Q: The target is a heavy metal-binding domain-containing protein from Eubacterium ventriosum, or possibly one domain of it, and the binder is an 88-residue minibinder.

Target: MIKTTTDSVEGRPIKEYLGIVSGTDIYLVGGVFGGGLSNQENLYNNATKKAMSLLEAKAAKKGANAIVGISVNVTSPGNANNIIVVITGTAVRIKDLDDTEEDALPEL

Starting design: NSPKQRLSNILELMLIKLAKIRALFIKLVVEKGNGETQRALHKIVSLLKRAQVADDKEAAKLIEEITKLLLKYGSMLDPNFEEKARNQ

How does the binder sit?

A: Every structure and binding effect described here comes from computation rather than measurement. The binder's first helix lies across the target's strands. Its Q5, N9 and E12 hydrogen-bond to the backbone of target Y17, I20 and S22, respectively, while L13 and I16 add hydrophobic contact. Farther along, A23, L24 and K27 meet the target loop around P77. The target's helix is held by binder S8 at K62, by E12 at K58, and by Q52, from the second helix, at L54 and K58.

Q: What does E12Y do?

A: Predicted affinity is much lower. Binder E12 rests against target I20 and V21, hydrogen-bonds to both the side chain and backbone of S22, and forms a salt bridge with K58. The mutant has no reliable placement on the target. A bulky, uncharged ring probably cannot reproduce that polar network.

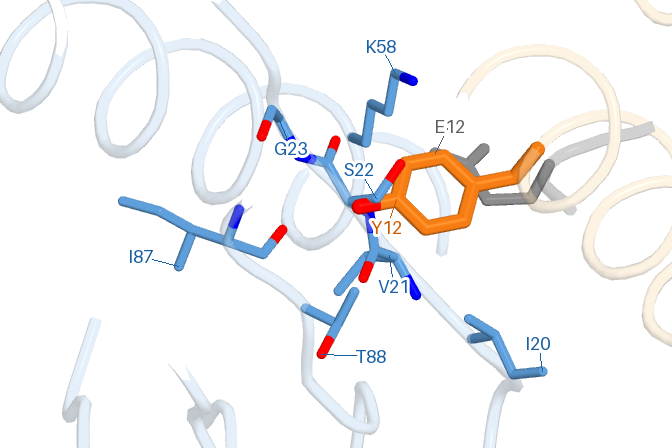
E12Y overlaid on the earlier pose near target I20, S22 and K58, with the old side chain gray, the new one orange and target residues blue. In every panel, a dashed line is a polar contact in that particular model; the text counts only contacts that most of the models share.

Q: And E12K+L15I+L24F+Q52M?

A: This mutant's predicted affinity is also far lower, and its position is uncertain. Lysine at 12 would face the like charge of target K58, and methionine at 52 would give up Q52's hydrogen bond to that residue. Binder L15 only grazes K58, while L24 contacts P77. The charge reversal is a plausible cause, but the replacements cannot be separated.

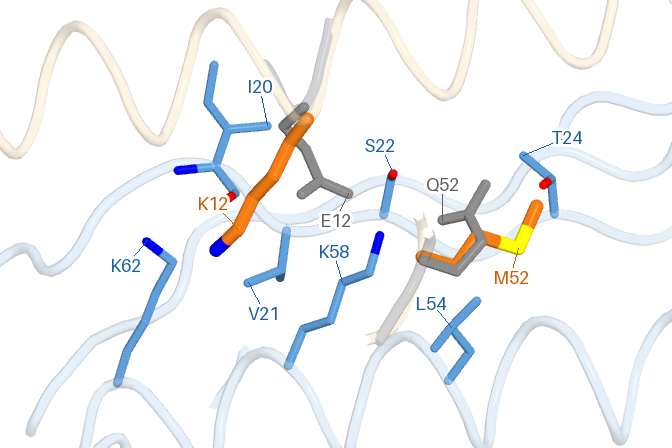
E12K and Q52M overlaid on the earlier pose beside target S22, L54 and K58.

Q: What about Q38A?

A: It gives much lower predicted affinity. Q38, in the binder's second helix, has no persistent contact with the target, yet the mutant cannot be placed with confidence. The contacts do not explain this.

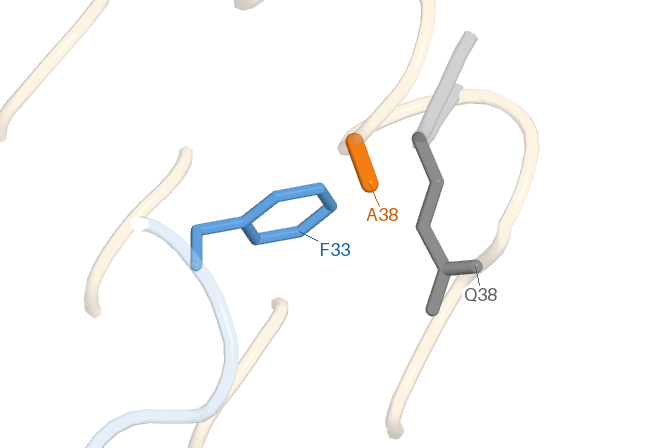
Q38A overlaid on the earlier pose, with target F33.

Q: How does R22K+A23K+Q38R+D55G fare?

A: Predicted affinity falls far below that of the start, with no dependable binding arrangement. Binder A23 sits against target P77 and hydrogen-bonds through its backbone to N82, so a long lysine might crowd that spot. R22 only brushes target I26, and neither Q38 nor the loop residue D55 has a steady contact. No one replacement can be blamed.

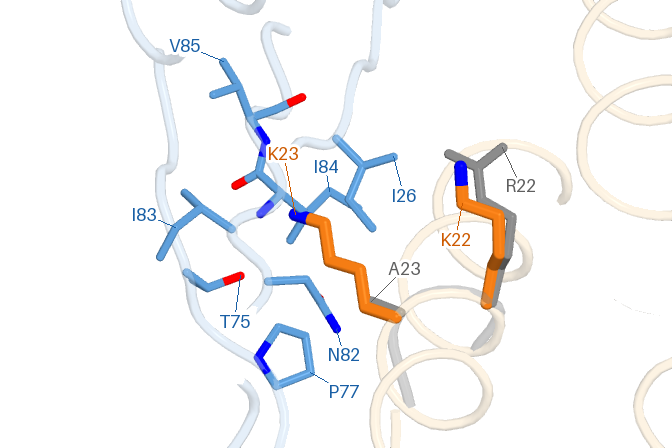
A23K and R22K overlaid on the earlier pose near target I26, P77 and N82.

Q: What happens with Q5T?

A: Predicted affinity is sharply lower. Q5, early in the first helix, hydrogen-bonds to the backbone of target Y17, and the mutant has no well-defined pose. Threonine is shorter and, being branched near the backbone, less suited to a helix. Either might contribute.

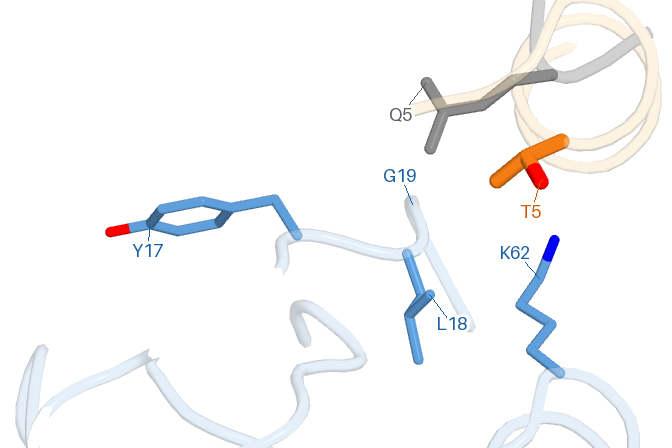
Q5T overlaid on the earlier pose beside target Y17, L18 and G19.

Q: And K27S+V30T+L48F+I66T?

A: Predicted affinity is higher, and this mutant becomes the current lead. Serine at 27 keeps lysine's contact with target A80 and adds a hydrogen bond to the backbone of N81. T30 and F48 lightly touch target N81 and T24, respectively, where their predecessors had no steady contact, and position 66 in the third helix still has none. Binder Q52 leaves L54, gains a hydrogen bond to T24, and now bonds to K58 through its own backbone. Small polar side chains may suit the loop, but the gain belongs to the whole set.

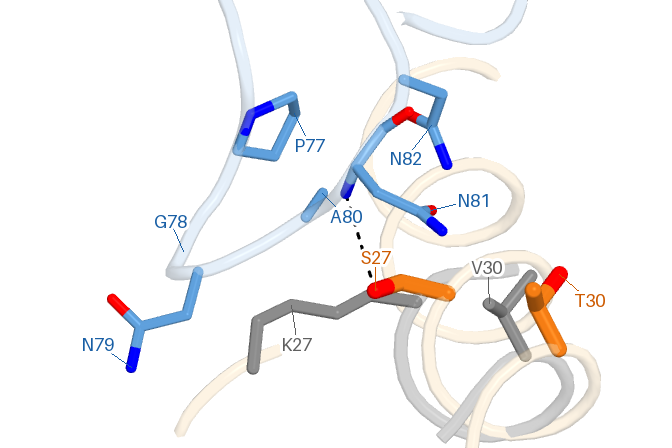
K27S and V30T beside the target stretch from P77 to N82.

Q: On that lead, what does S27L do?

A: It leaves predicted affinity much lower. Leucine leans on target N79 in place of serine's contact with A80 and hydrogen bond to N81. Binder Q5 also loses a bond the lead makes to the backbone of target L18. The loop's exposed backbone probably favors a side chain that can hydrogen-bond.

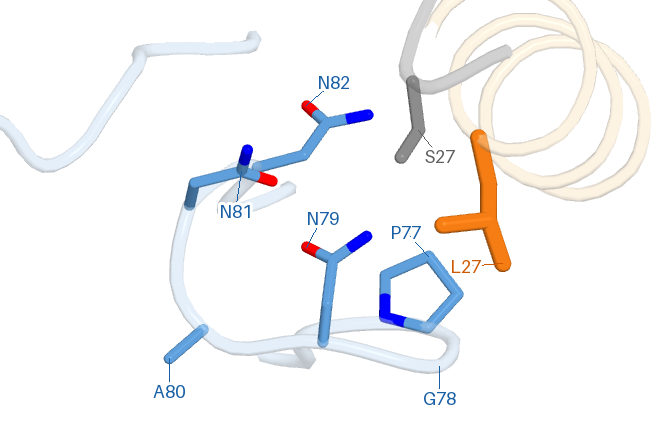
S27L beside target N79, A80 and N81.

Q: What about A19L?

A: Predicted affinity is far lower than the current lead's. Alanine, midway along the first helix, touches target T24. Leucine keeps that contact and reaches I84, and binder S27 gains a hydrogen bond to N82. These added contacts do not explain the loss, though a larger side chain may keep the helix from sitting closely on the strands.

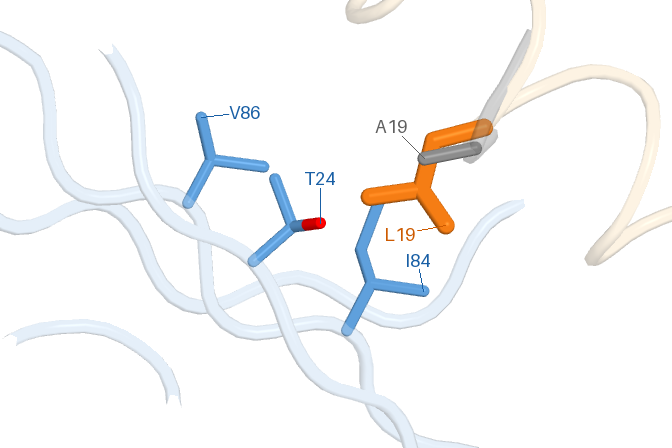
A19L with target T24, I84 and V86.

Q: And I26P in the binder?

A: Much lower predicted affinity follows. The isoleucine makes only light contact with the target's I26, L28 and N82, and the mutant has no trustworthy pose. Proline removes some hydrophobic surface and lacks the backbone NH a helix uses, so it may distort this part of the first helix.

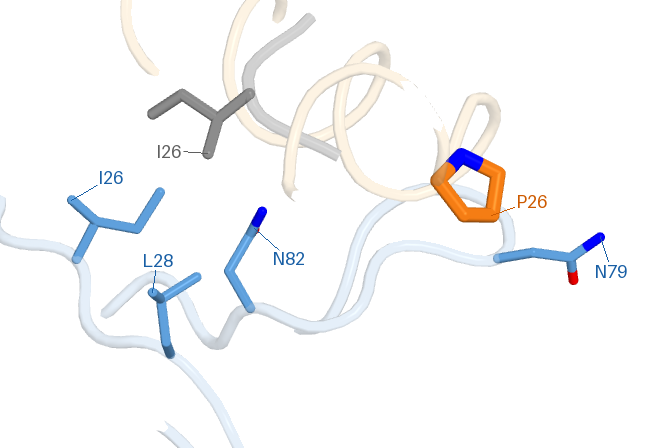
Binder I26P overlaid on the earlier pose near target I26, L28 and N82.

Q: How does N9A compare?

A: Its predicted affinity is much lower. Asparagine lies against target I20 and hydrogen-bonds to its backbone, whereas alanine only grazes it. Binder Q5 also loses its bond to L18, and E12 its close packing with S22. N9 appears to help hold the helix in register with the strand.

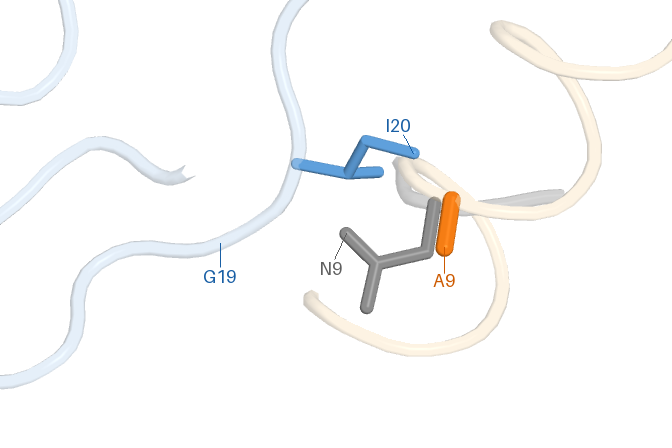
N9A beside target G19 and I20.

Q: What does E12D do?

A: Predicted affinity is again far lower, and the binder's placement becomes uncertain. Aspartate keeps the charge but is one carbon shorter. It probably cannot reach both target S22 and K58 as glutamate does, which suggests that charge alone is insufficient.

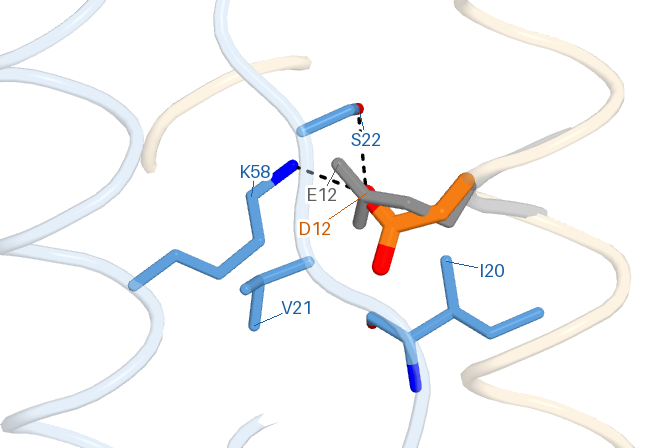
E12D with target I20, V21, S22 and K58.

Q: And L13F?

A: Predicted affinity is about the same, so the current lead stays. In that lead, binder L13 only brushes target I20. Phenylalanine makes fuller contact, so there seems to be room for a larger hydrophobic group, but little reward for it.

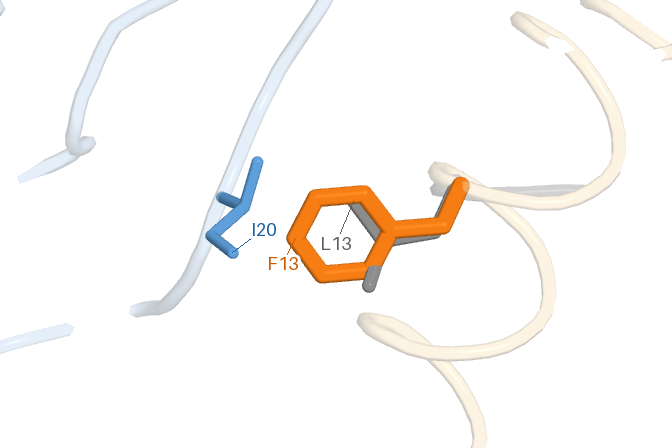
L13F beside target I20.

Q: What about L15V?

A: There is little change in predicted affinity, and valine is not kept. Leucine's faint contact with target K58 disappears with the shorter side chain, suggesting that it contributes little.

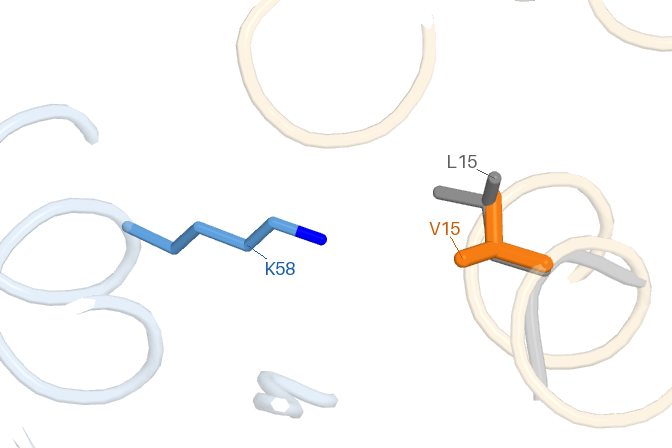
L15V near target K58.

Q: What happens with R22I?

A: Predicted affinity is higher, making this the current lead. Binder R22 only skims target I26, while isoleucine nestles against it, and the pose shifts. Binder I16 moves from target V86 to T88, and binder I26 settles against target L28 and P77. Meanwhile E12 loses its packing with S22, and A19 its packing with T24. A nonpolar side chain probably suits target I26 better than a charged one, although the repositioning may share the credit.

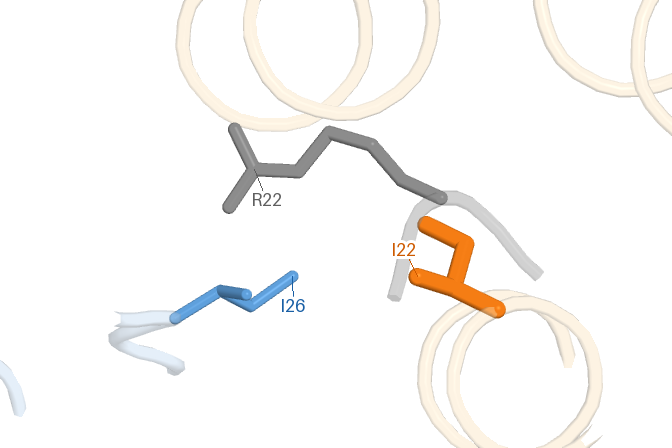
Binder R22I beside target I26.

Q: From there, what does I22M do?

A: Predicted affinity is essentially unchanged, so isoleucine stays. Methionine also rests on target I26, and binder T30 gains a hydrogen bond to N82. Hydrophobic character seems to matter more here than exact shape.

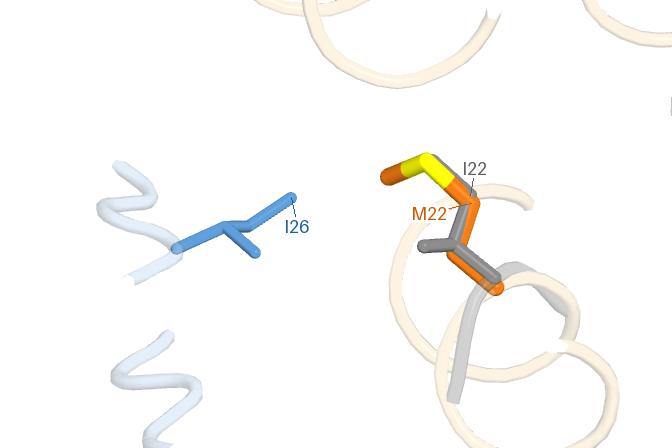
Binder I22M beside target I26.

Q: And Q5E+K20P+S27D+T67I?

A: This mutant roughly matches the current lead in predicted affinity and is not carried forward. E5 loses glutamine's bonds to the backbone of target Y17 and L18. S27 bonds to the backbone of G78 in the shifted pose, and aspartate keeps that bond while adding contact with P77. Binder positions 20 and 67 have no steady contact before or after, and binder I26 loses target I84. Gains and losses may cancel, but Q5's bonds appear dispensable in this setting, and even a helical proline is tolerated at 20.

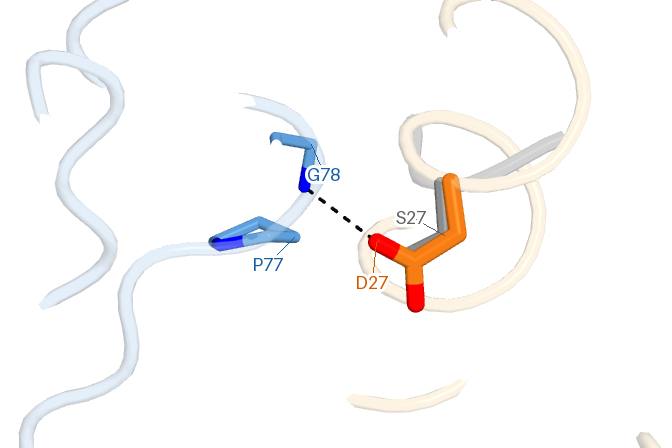
S27D beside target P77 and G78.

Q: How does E12Q+I16F+L41K+H42Q fare?

A: Predicted affinity is lower. Q12 keeps the hydrogen bonds to target S22 but loses contact with V21, and a neutral hydrogen bond replaces the salt bridge with K58. F16 touches V86 and T88, where isoleucine touched S22 and T88. In the second helix, K41 retains leucine's contact with target L28, while Q42 loses histidine's faint one. Binder I26 also loses target I84. The missing charge is a plausible cause, though it is not isolated.

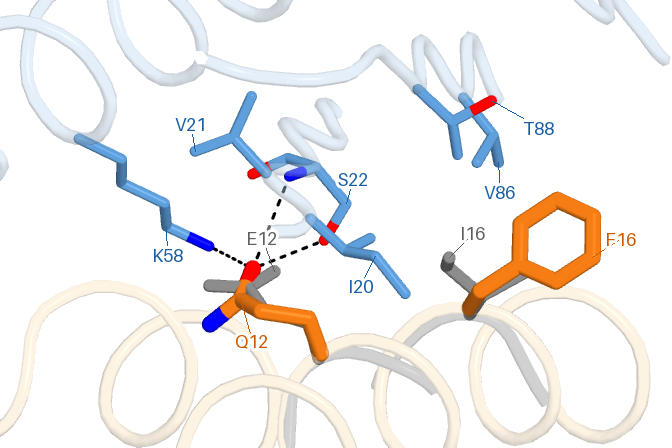
E12Q and I16F with target S22, K58, V86 and T88.

Q: Which design is best overall?

A: The one carrying R22I+K27S+V30T+L48F+I66T. Its predicted affinity is much higher than the start's, and its interface is modelled with confidence.

Final design: NSPKQRLSNILELMLIKLAKIIALFISLVTEKGNGETQRALHKIVSLFKRAQVADDKEAAKLIEETTKLLLKYGSMLDPNFEEKARNQ

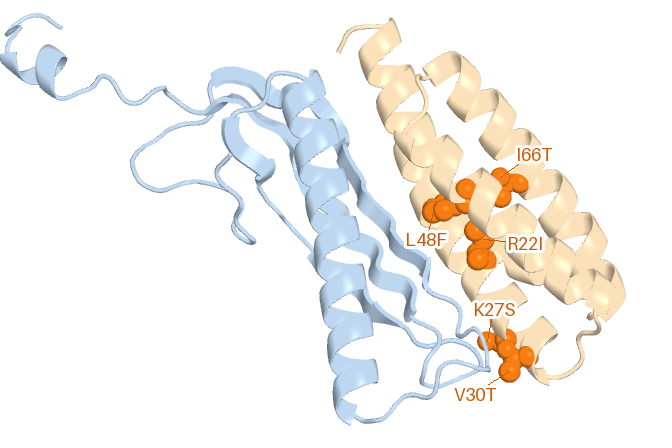
The whole final complex, with the target pale blue, the binder pale orange and side chains that differ from the start as orange spheres.

Q: What does this target want from a binder?

A: The predictions favor a helix anchored to the target's strands by well-placed polar side chains. Binder E12 has the length and charge to join target S22 and K58, and N9 holds the backbone of I20. S8 and Q5 add hydrogen bonds nearby, while L13 and I16 supply hydrophobic contact.

Farther along, they favor isoleucine or methionine at binder position 22 against target I26, isoleucine at 26 against L28, P77 and I84, and a small hydrogen-bonding residue at 27 for the loop backbone. The second helix extends the interface: L41, V45 and F48 cover the patch around target I26 and L28, K49 forms a salt bridge with D25, and Q52 bonds to T24. Those second-helix roles rest mainly on modelled contacts.

The predictions argue against shortening or enlarging E12, removing N9's amide, putting leucine at 19 or 27, or placing proline at 26. Q5T and Q38A are also disfavored, though only in the starting design and for less clear reasons. Added bulk at 13 brings no clear benefit, so a new contact does not by itself mean higher predicted affinity.